# Shaping a minibinder for an archaeal tRNA methyltransferase

The starting design is a 70-residue helical minibinder that rests its second and fourth helices against the tRNA (cytidine(56)-2'-O)-methyltransferase of Haloarcula marismortui. All structures here are computed, so every effect on binding is a prediction rather than a measurement.

Target sequence: MKDSPQVTVLRLGHRPGRDERMTTHVGLTARALGADKVVLANAARNQADTVIDITDRFGGPFDVASTEEPKRLIRDFEGRVVHLTMYGEPVQEVEADVREANTAEPLLVVVGAEKVPFEVYEHADWNVGVTNQPHSEVASLAVFLDRLFEGRELDREWENPDRVVVPQETGKRVVDPDEE

Starting binder: MSEKRRRLLASGSEEGKKLRRDLKMFERYLRQHNMTPEEFVKAFENGEFKDEDDGFPSFAYRIVKKLEES

In silico complex, binder last:
């Protein structure tokens, strides 16, 4: 969010033919719900391009990057690390501490993948569960980000959009910013 | 448990806070699997988690060994 230390989302892994939809939705959810950046696996180039295109069309700022070495990125991150995992502490028990830390330091939010190395659990400052039940990493990310930002992300204004969504009682309208 | 471990567990340091969070996660995992710490250690060392896809059991084992070594 603007006016606070950076929040970066990292998705661990990407399996071509298997993860395309999930990886895209992680990127779009990170953008829409107040994160400043997403880091995806190098194999997810098409998904990264989709998130970049959405950012160009609907505004930013939002950064998209890739990595071949996610464990190194986590280990070397200059800030605090949250790992979203069903094994973690309930989000409602730790969110205040995470929120307080993020007033002073950048935050890395790690989501995915199918097989999480033990080093990710060890390097995380918090391992956090959005419930302790199996479900979607996108759902975990969405709930966590909304709690982190306490709803402020829902009113975020976007910079330099080619298109603007105008809220309506029914449906939606998408316009060129110069028209509305 | 060693004096160093007791001090760390009681401390306000970030390392102490992380260790307490990790211990809570381990205790929750044990309850969910109806295991004592001793049963978990024995099972892990006997290779009962060898085919585990996720790294959480390895992480949990390393927590226990950290506490034993201090």
């Amino acid at each position: 969010m603007k006016d606070s230390p950076q929040v970066t989302v990292l998705r661990l892994g990407h399996r071509p033919g298997r993860d395309e939809r999930m990886t895209t939705h992680v990127g779009l959810t990170a953008r829409a719900l107040g994160a400043d950046k997403v880091v995806l696996a190098n194999a997810a180039r098409n998904q990264a391009d989709t998130v970049i295109d959405i950012t160009d069309r609907f505004g930013g700022p939002f950064d998209v990057a890739s990595t071949e070495e996610p464990k190194r990125l986590i280990r070397d991150f200059e800030g605090r690390v949250v790992h979203l995992t069903m094994y973690g502490e309930p989000v409602q028990e730790v969110e205040a501490d995470v929120r307080e830390a993020n007033t002073a330091e950048p935050l890395l939010v790690v989501v995915g993948a199918e097989k999480v190395p033990f080093e990710v659990y060890e390097h995380a400052d918090w391992n956090v569960g959005v419930t302790n039940q199996p479900h979607s990493e996108v759902a975990s990310l969405a709930v966590f980000l909304d709690r982190l930002f306490e709803g402020r992300e829902l009113d975020r204004e976007w910079e330099n959009p080619d298109r603007v969504v105008v809220p309506q009682e029914t449906g939606k309208r998408v316009v060129d910013p110069d028209e509305e | 448990m060693s004096e160093k471990r007791r001090r760390l567990l009681a401390s306000g340091s970030e390392e102490g806070k992380k260790l307490r969070r990790d211990l809570k996660m381990f205790e929750r995992y044990l309850r969910q699997h109806n295991m004592t710490p001793e049963e978990f250690v024995k099972a892990f060392e006997n290779g009962e988690f060898k085919d585990e896809d996720d790294g959480f059991p390895s992480f949990a084992y390393r927590i226990v060994k950290k506490l034993e070594e201090s």

Binder helix 2 lies along target residues Tyr87 to Pro90, and its Lys18 and Arg21 hydrogen-bond to the target backbone between Tyr121 and Asp125. Binder Asp54 and Gly55, at the entrance to helix 4, bond to the backbone of target Val116. Helix 4 then covers the target's Phe118, Tyr121 and Glu122.

Each trial mutates the parent, meaning the best design so far. Every residue numbered above 70 belongs to the target, and the others named here belong to the binder.

## Charges facing Glu89 and Lys115

Trial 1 is Lys24Arg, and its predicted affinity rises slightly above the parent's. On helix 2, the lysine only grazes target Glu89, whereas arginine lies against it and forms a salt bridge. Its longer reach and broad charged tip probably suit that carboxylate. Arg24 is kept.

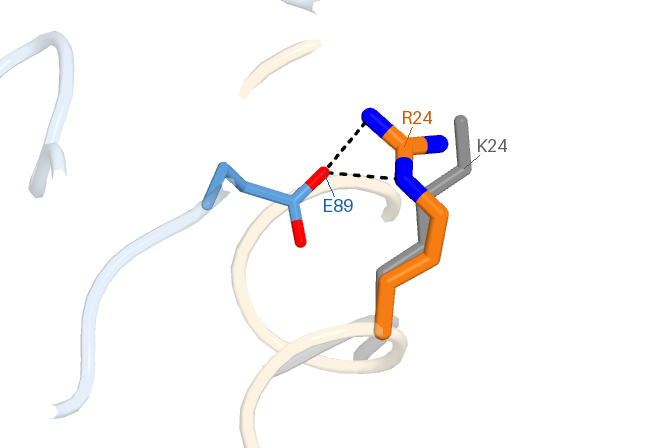
Lys24Arg beside target Glu89, with the old side chain in gray, the new one in orange and the target in blue. Only one of the repeated predictions is pictured each time, with dashes for its possible hydrogen bonds; the discussion ignores those that don't recur across predictions.

Trial 2, Arg5Ala + Arg20Ala + Asp53Ser + Glu69Ala, is predicted to leave the binder binding more tightly. Loop residue 53 gives up its salt bridge to target Lys115 but still touches it. The other positions make no lasting target contact before or after, so the contacts do not explain the gain. All four mutations carry forward.

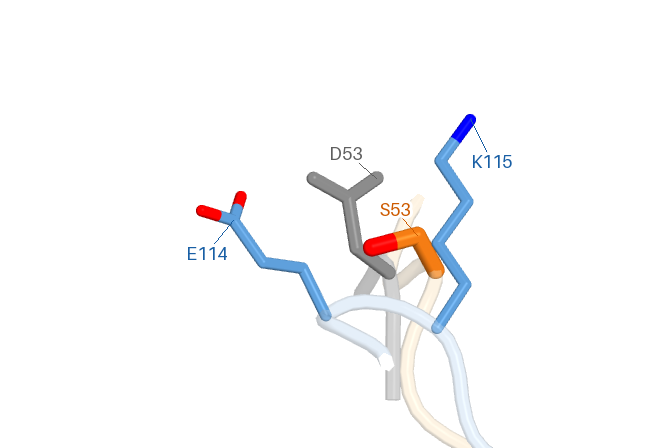
Asp53Ser near target Glu114 and Lys115.

## The middle of helix 2

In trial 3, Lys18Ile + Arg24Tyr + Met25Tyr, the binder's modeled hold is far weaker. In the parent, Lys18 bonds to the backbone of target Tyr121 and Ala124, Arg24 pairs with Glu89, and Met25 rests on Gly88 and Asn127. The variant has no reliable placement. Lost polar contacts or crowding at 25 could be responsible, and the parent stays.

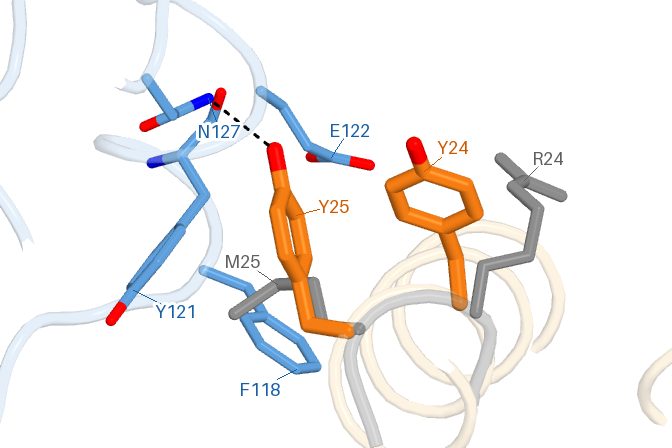
Met25Tyr and Arg24Tyr with target Phe118, Tyr121, Glu122 and Asn127, the parent overlaid on the variant's pose.

Trial 4 is Met25Ile + Glu27Leu, and computed affinity edges above the parent's. Isoleucine keeps methionine's contacts with target Gly88 and Asn127 and adds Glu89, so its branched shape may fit this surface better. Position 27 has no steady target contact either way, though its contribution cannot be separated. Both are kept.

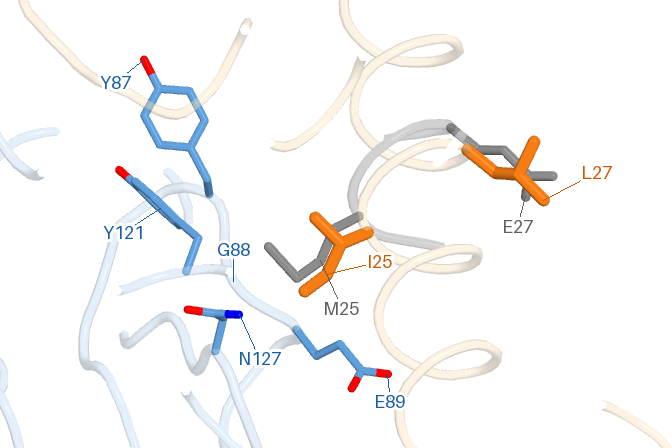
Met25Ile and Glu27Leu with target Tyr87, Gly88, Glu89 and Asn127.

Trial 5, Ser13Thr + Tyr29Trp + Asp51Gly, is expected to leave binding about as tight as before. Tryptophan leans on target Tyr87 as tyrosine did, one aromatic contact replacing another, while loop positions 13 and 51 remain without a regular partner. The parent is retained.

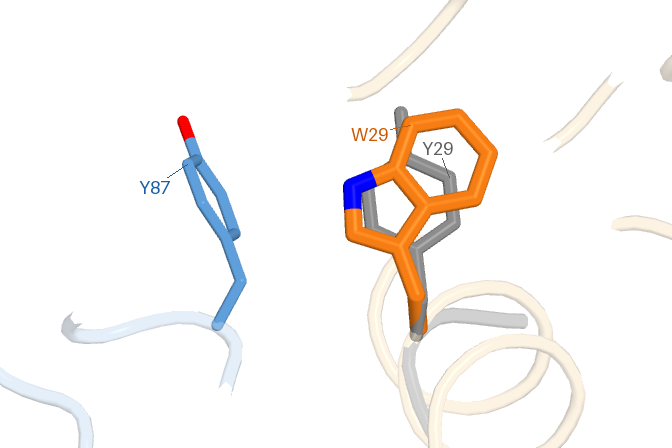
Tyr29Trp beside target Tyr87.

## Around the Val116 loop and the Tyr121 helix

With Ser53Tyr + Gly55Ile + Ser58Phe in trial 6, the predicted hold is far weaker. The parent's small residues sit close to the target: Ser53 on Lys115, Gly55 backbone to backbone with Val116, and Ser58 on Phe118. The variant cannot be placed with confidence, perhaps because the added bulk prevents that close approach. It is dropped.

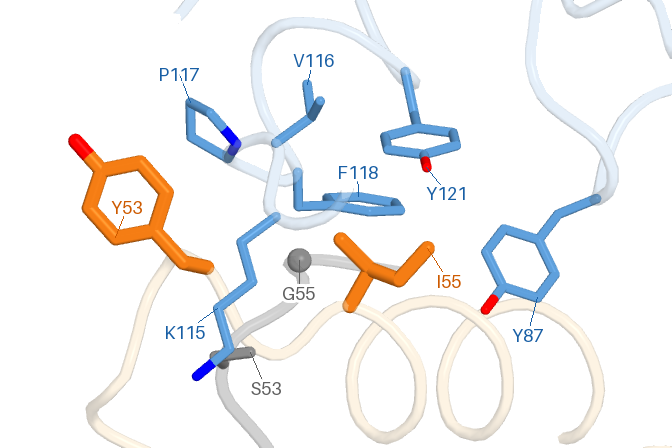
Gly55Ile and Ser53Tyr near target Lys115, Val116, Pro117 and Phe118.

Trial 7 is Asp22Gln, and predicted affinity sinks below the parent's. The aspartate on helix 2 just brushes target Asn127, while glutamine reaches the backbone of Glu122. Meanwhile, binder Lys18 trades its backbone bonds to Tyr121 and Ala124 for His123, and Arg28 leaves Pro90. Those losses seem to outweigh the new bonds and an added contact between binder Phe59 and target Phe118. Asp22 stays.

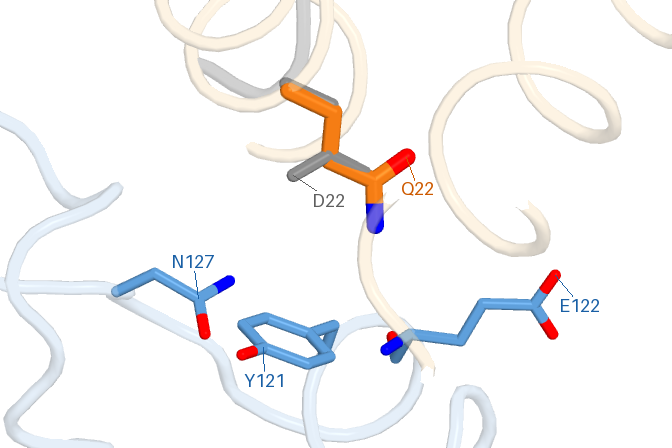
Asp22Gln with target Tyr121, Glu122 and Asn127.

Trial 8, Gln32Ser + Ser53Trp + Asp54Trp + Gly55Phe, leaves modeled binding much looser. Gln32 only skims target Asn132, and Ser53 touches Lys115, but Asp54 and Gly55 bond to the Val116 backbone, with Asp54 also bonding to Tyr121. Three consecutive aromatic residues probably cannot preserve that arrangement. No dependable pose emerges, and the parent stands.

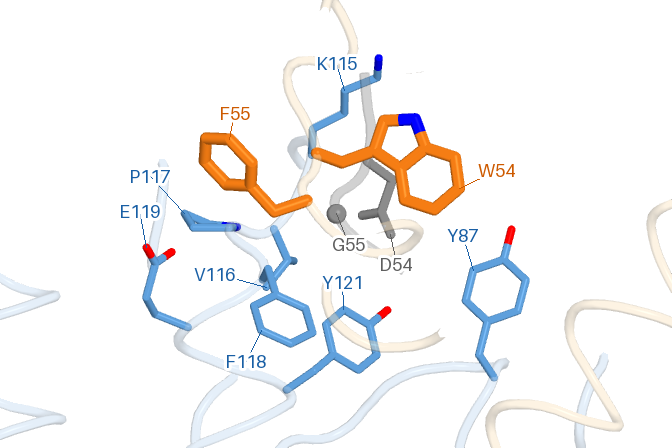
Gly55Phe and Asp54Trp near target Tyr87, Val116, Phe118 and Tyr121.

## Along helices 2 and 4

In trial 9, Ile25Met + Phe59Tyr, the computed hold is far weaker. Methionine swaps contact with target Glu89 for Tyr87, and Tyr59 still lies on Tyr121 and Glu122. Despite some new packing elsewhere, binder Asp54 loses its Val116 bond, Ser58 leaves Phe118, and Arg62 loses its salt bridge to Glu122. Earlier parents tolerated Met25, which casts suspicion on the new hydroxyl at 59, but that change is not isolated. Neither is kept.

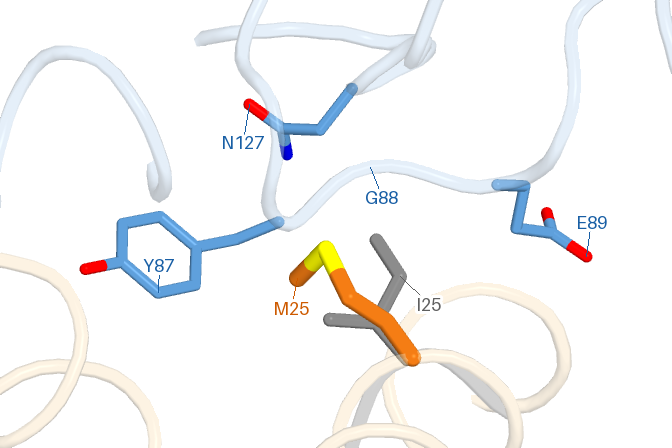
Ile25Met with target Tyr87, Gly88, Glu89 and Asn127.

Trial 10 is Lys18Asn + Arg21Tyr + Arg24Lys, and expected affinity falls far below the parent's. Lys18 and Arg21 normally reach the target backbone, with Arg21 also lying against Glu89 and Trp126, while Arg24 pairs with Glu89. The variant's placement is uncertain, but the replacements plausibly lack the right combination of reach and charge. They are discarded.

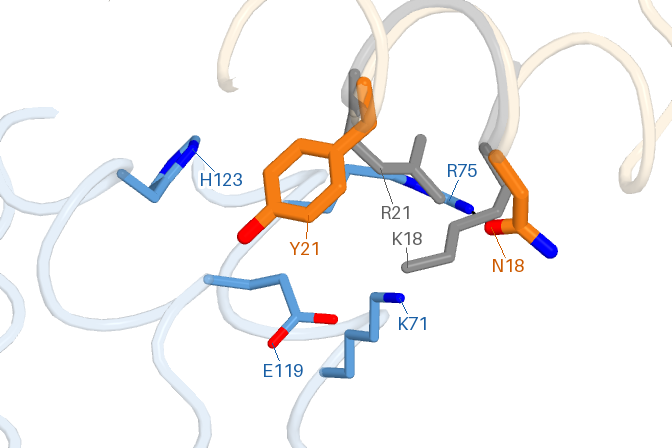
Arg21Tyr and Lys18Asn with target Lys71, Arg75, Glu119 and His123, the parent overlaid on the variant's pose.

Trial 11, Tyr29Trp + His33Asn + Ser58Glu, is predicted to tighten binding slightly. Position 29 still meets target Tyr87, position 58 still meets Phe118, and position 33 has no steady partner before or after. The contacts offer no clear explanation, and Tyr29Trp also appeared in the neutral trial 5. All three join the parent.

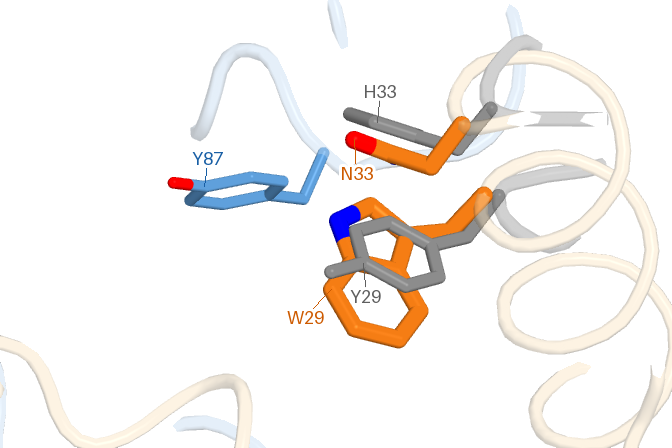
Tyr29Trp and His33Asn with target Tyr87.

## The entrance to helix 4

In trial 12, Ser53Pro + Ser70Asp, the modeled hold is essentially unchanged. Proline touches target Lys115 as serine did, suggesting that the loop accepts a stiffer residue, and position 70 remains unengaged. The parent stays.

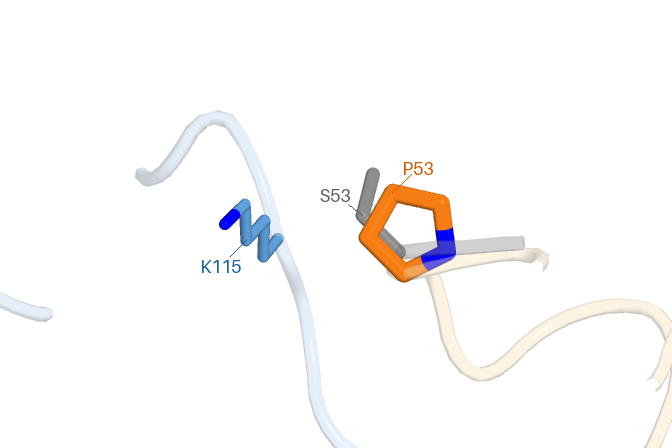
Ser53Pro beside target Lys115.

Trial 13 is Gly55Tyr, and predicted affinity drops below the parent's. Tyrosine rests against target Lys115 and Val116, but glycine's backbone bond to Val116 disappears. Binder Asp54 also loses its bonds to Val116 and Tyr121, and Ser53 leaves Lys115. A new salt bridge from binder Glu52 to Lys115 apparently cannot compensate. The ring likely props the backbones apart, and Gly55 is retained.

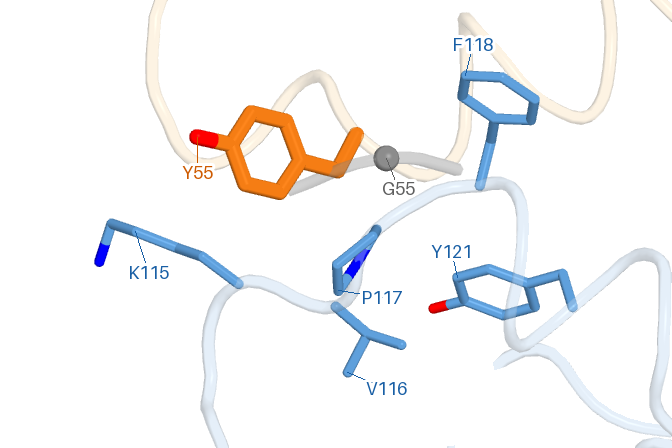
Gly55Tyr with target Lys115, Val116, Phe118 and Tyr121.

## The edge near Arg80

Trial 14, Glu14Asp + Pro37Ser, is expected to leave the binder binding about as tightly. The shorter aspartate loses the salt bridge to target Arg80, and position 37 on helix 3 has no steady target contact in either form. The bridge may therefore contribute little. Neither mutation is adopted.

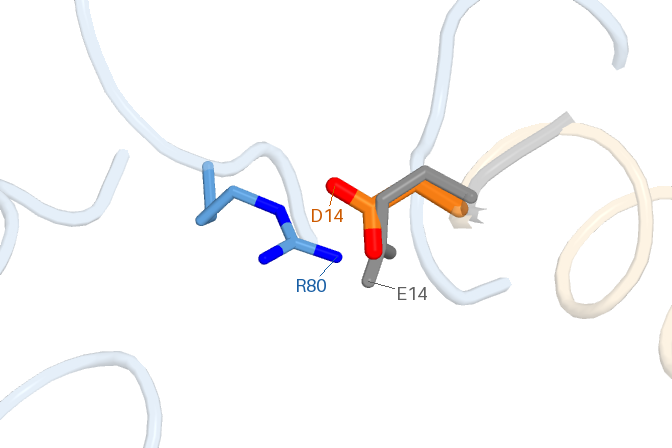
Glu14Asp near target Arg80.

In trial 15, Glu14Gln + Ile25Val + Ser53Trp, the predicted hold is slightly weaker. Glutamine turns the Arg80 salt bridge into a hydrogen bond, and tryptophan touches target Glu114 as well as Lys115. Valine keeps Gly88 but loses Glu89 and Asn127. Nearby, binder Arg21 leaves Glu89, while Lys18 and Arg24 gain packing. Thinner coverage at 25 is one plausible cause, and the parent remains.

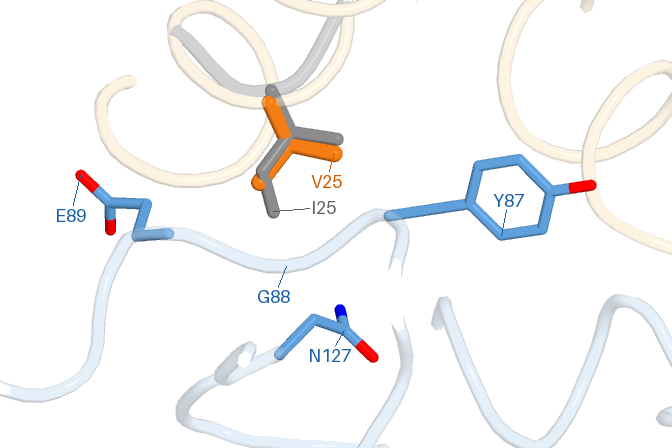
Ile25Val with target Tyr87, Gly88, Glu89 and Asn127.

## The whole interface

The best design comes from trial 11 and carries Arg5Ala + Arg20Ala + Lys24Arg + Met25Ile + Glu27Leu + Tyr29Trp + His33Asn + Asp53Ser + Ser58Glu + Glu69Ala. Its interface is modeled with confidence, and it is predicted to bind far better than the start.

Final binder: MSEKARRLLASGSEEGKKLARDLRIFLRWLRQNNMTPEEFVKAFENGEFKDESDGFPEFAYRIVKKLEAS

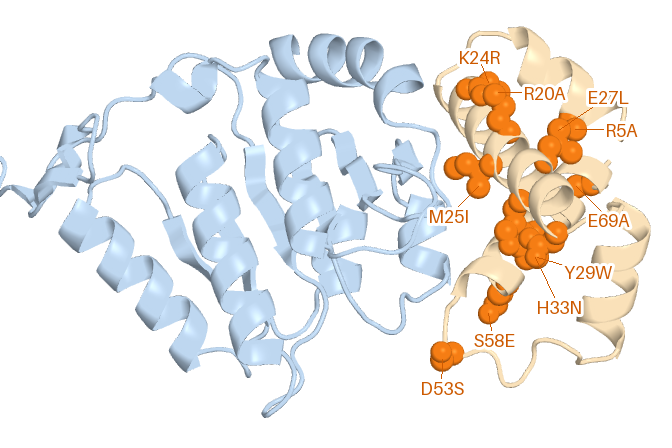
The final complex, with the target in pale blue, the binder in pale orange and side chains that differ from the start as orange spheres.

On binder helix 2, the predictions favor long, positive side chains: Lys18 and Arg21 to reach the target backbone from Tyr121 to Asp125, and Arg24 to pair with Glu89. They also favor a medium-sized hydrophobic residue such as isoleucine at 25, with either tyrosine or tryptophan at 29 against target Tyr87.

Around helix 4, they favor Asp54 and Gly55 for bonding to the Val116 backbone, phenylalanines at 56 and 59 against Tyr121, and Arg62 opposite Glu122, although 56 and 62 are never varied. Positions 14 and 53 appear more forgiving.

The changes to avoid are bulk at 55 and glutamine at 22, which each make new contacts while displacing existing backbone hydrogen bonds. Replacing Lys18, Arg21 or Asp54, or adding a hydroxyl at 59, also looks risky, though that evidence comes only from combined mutations.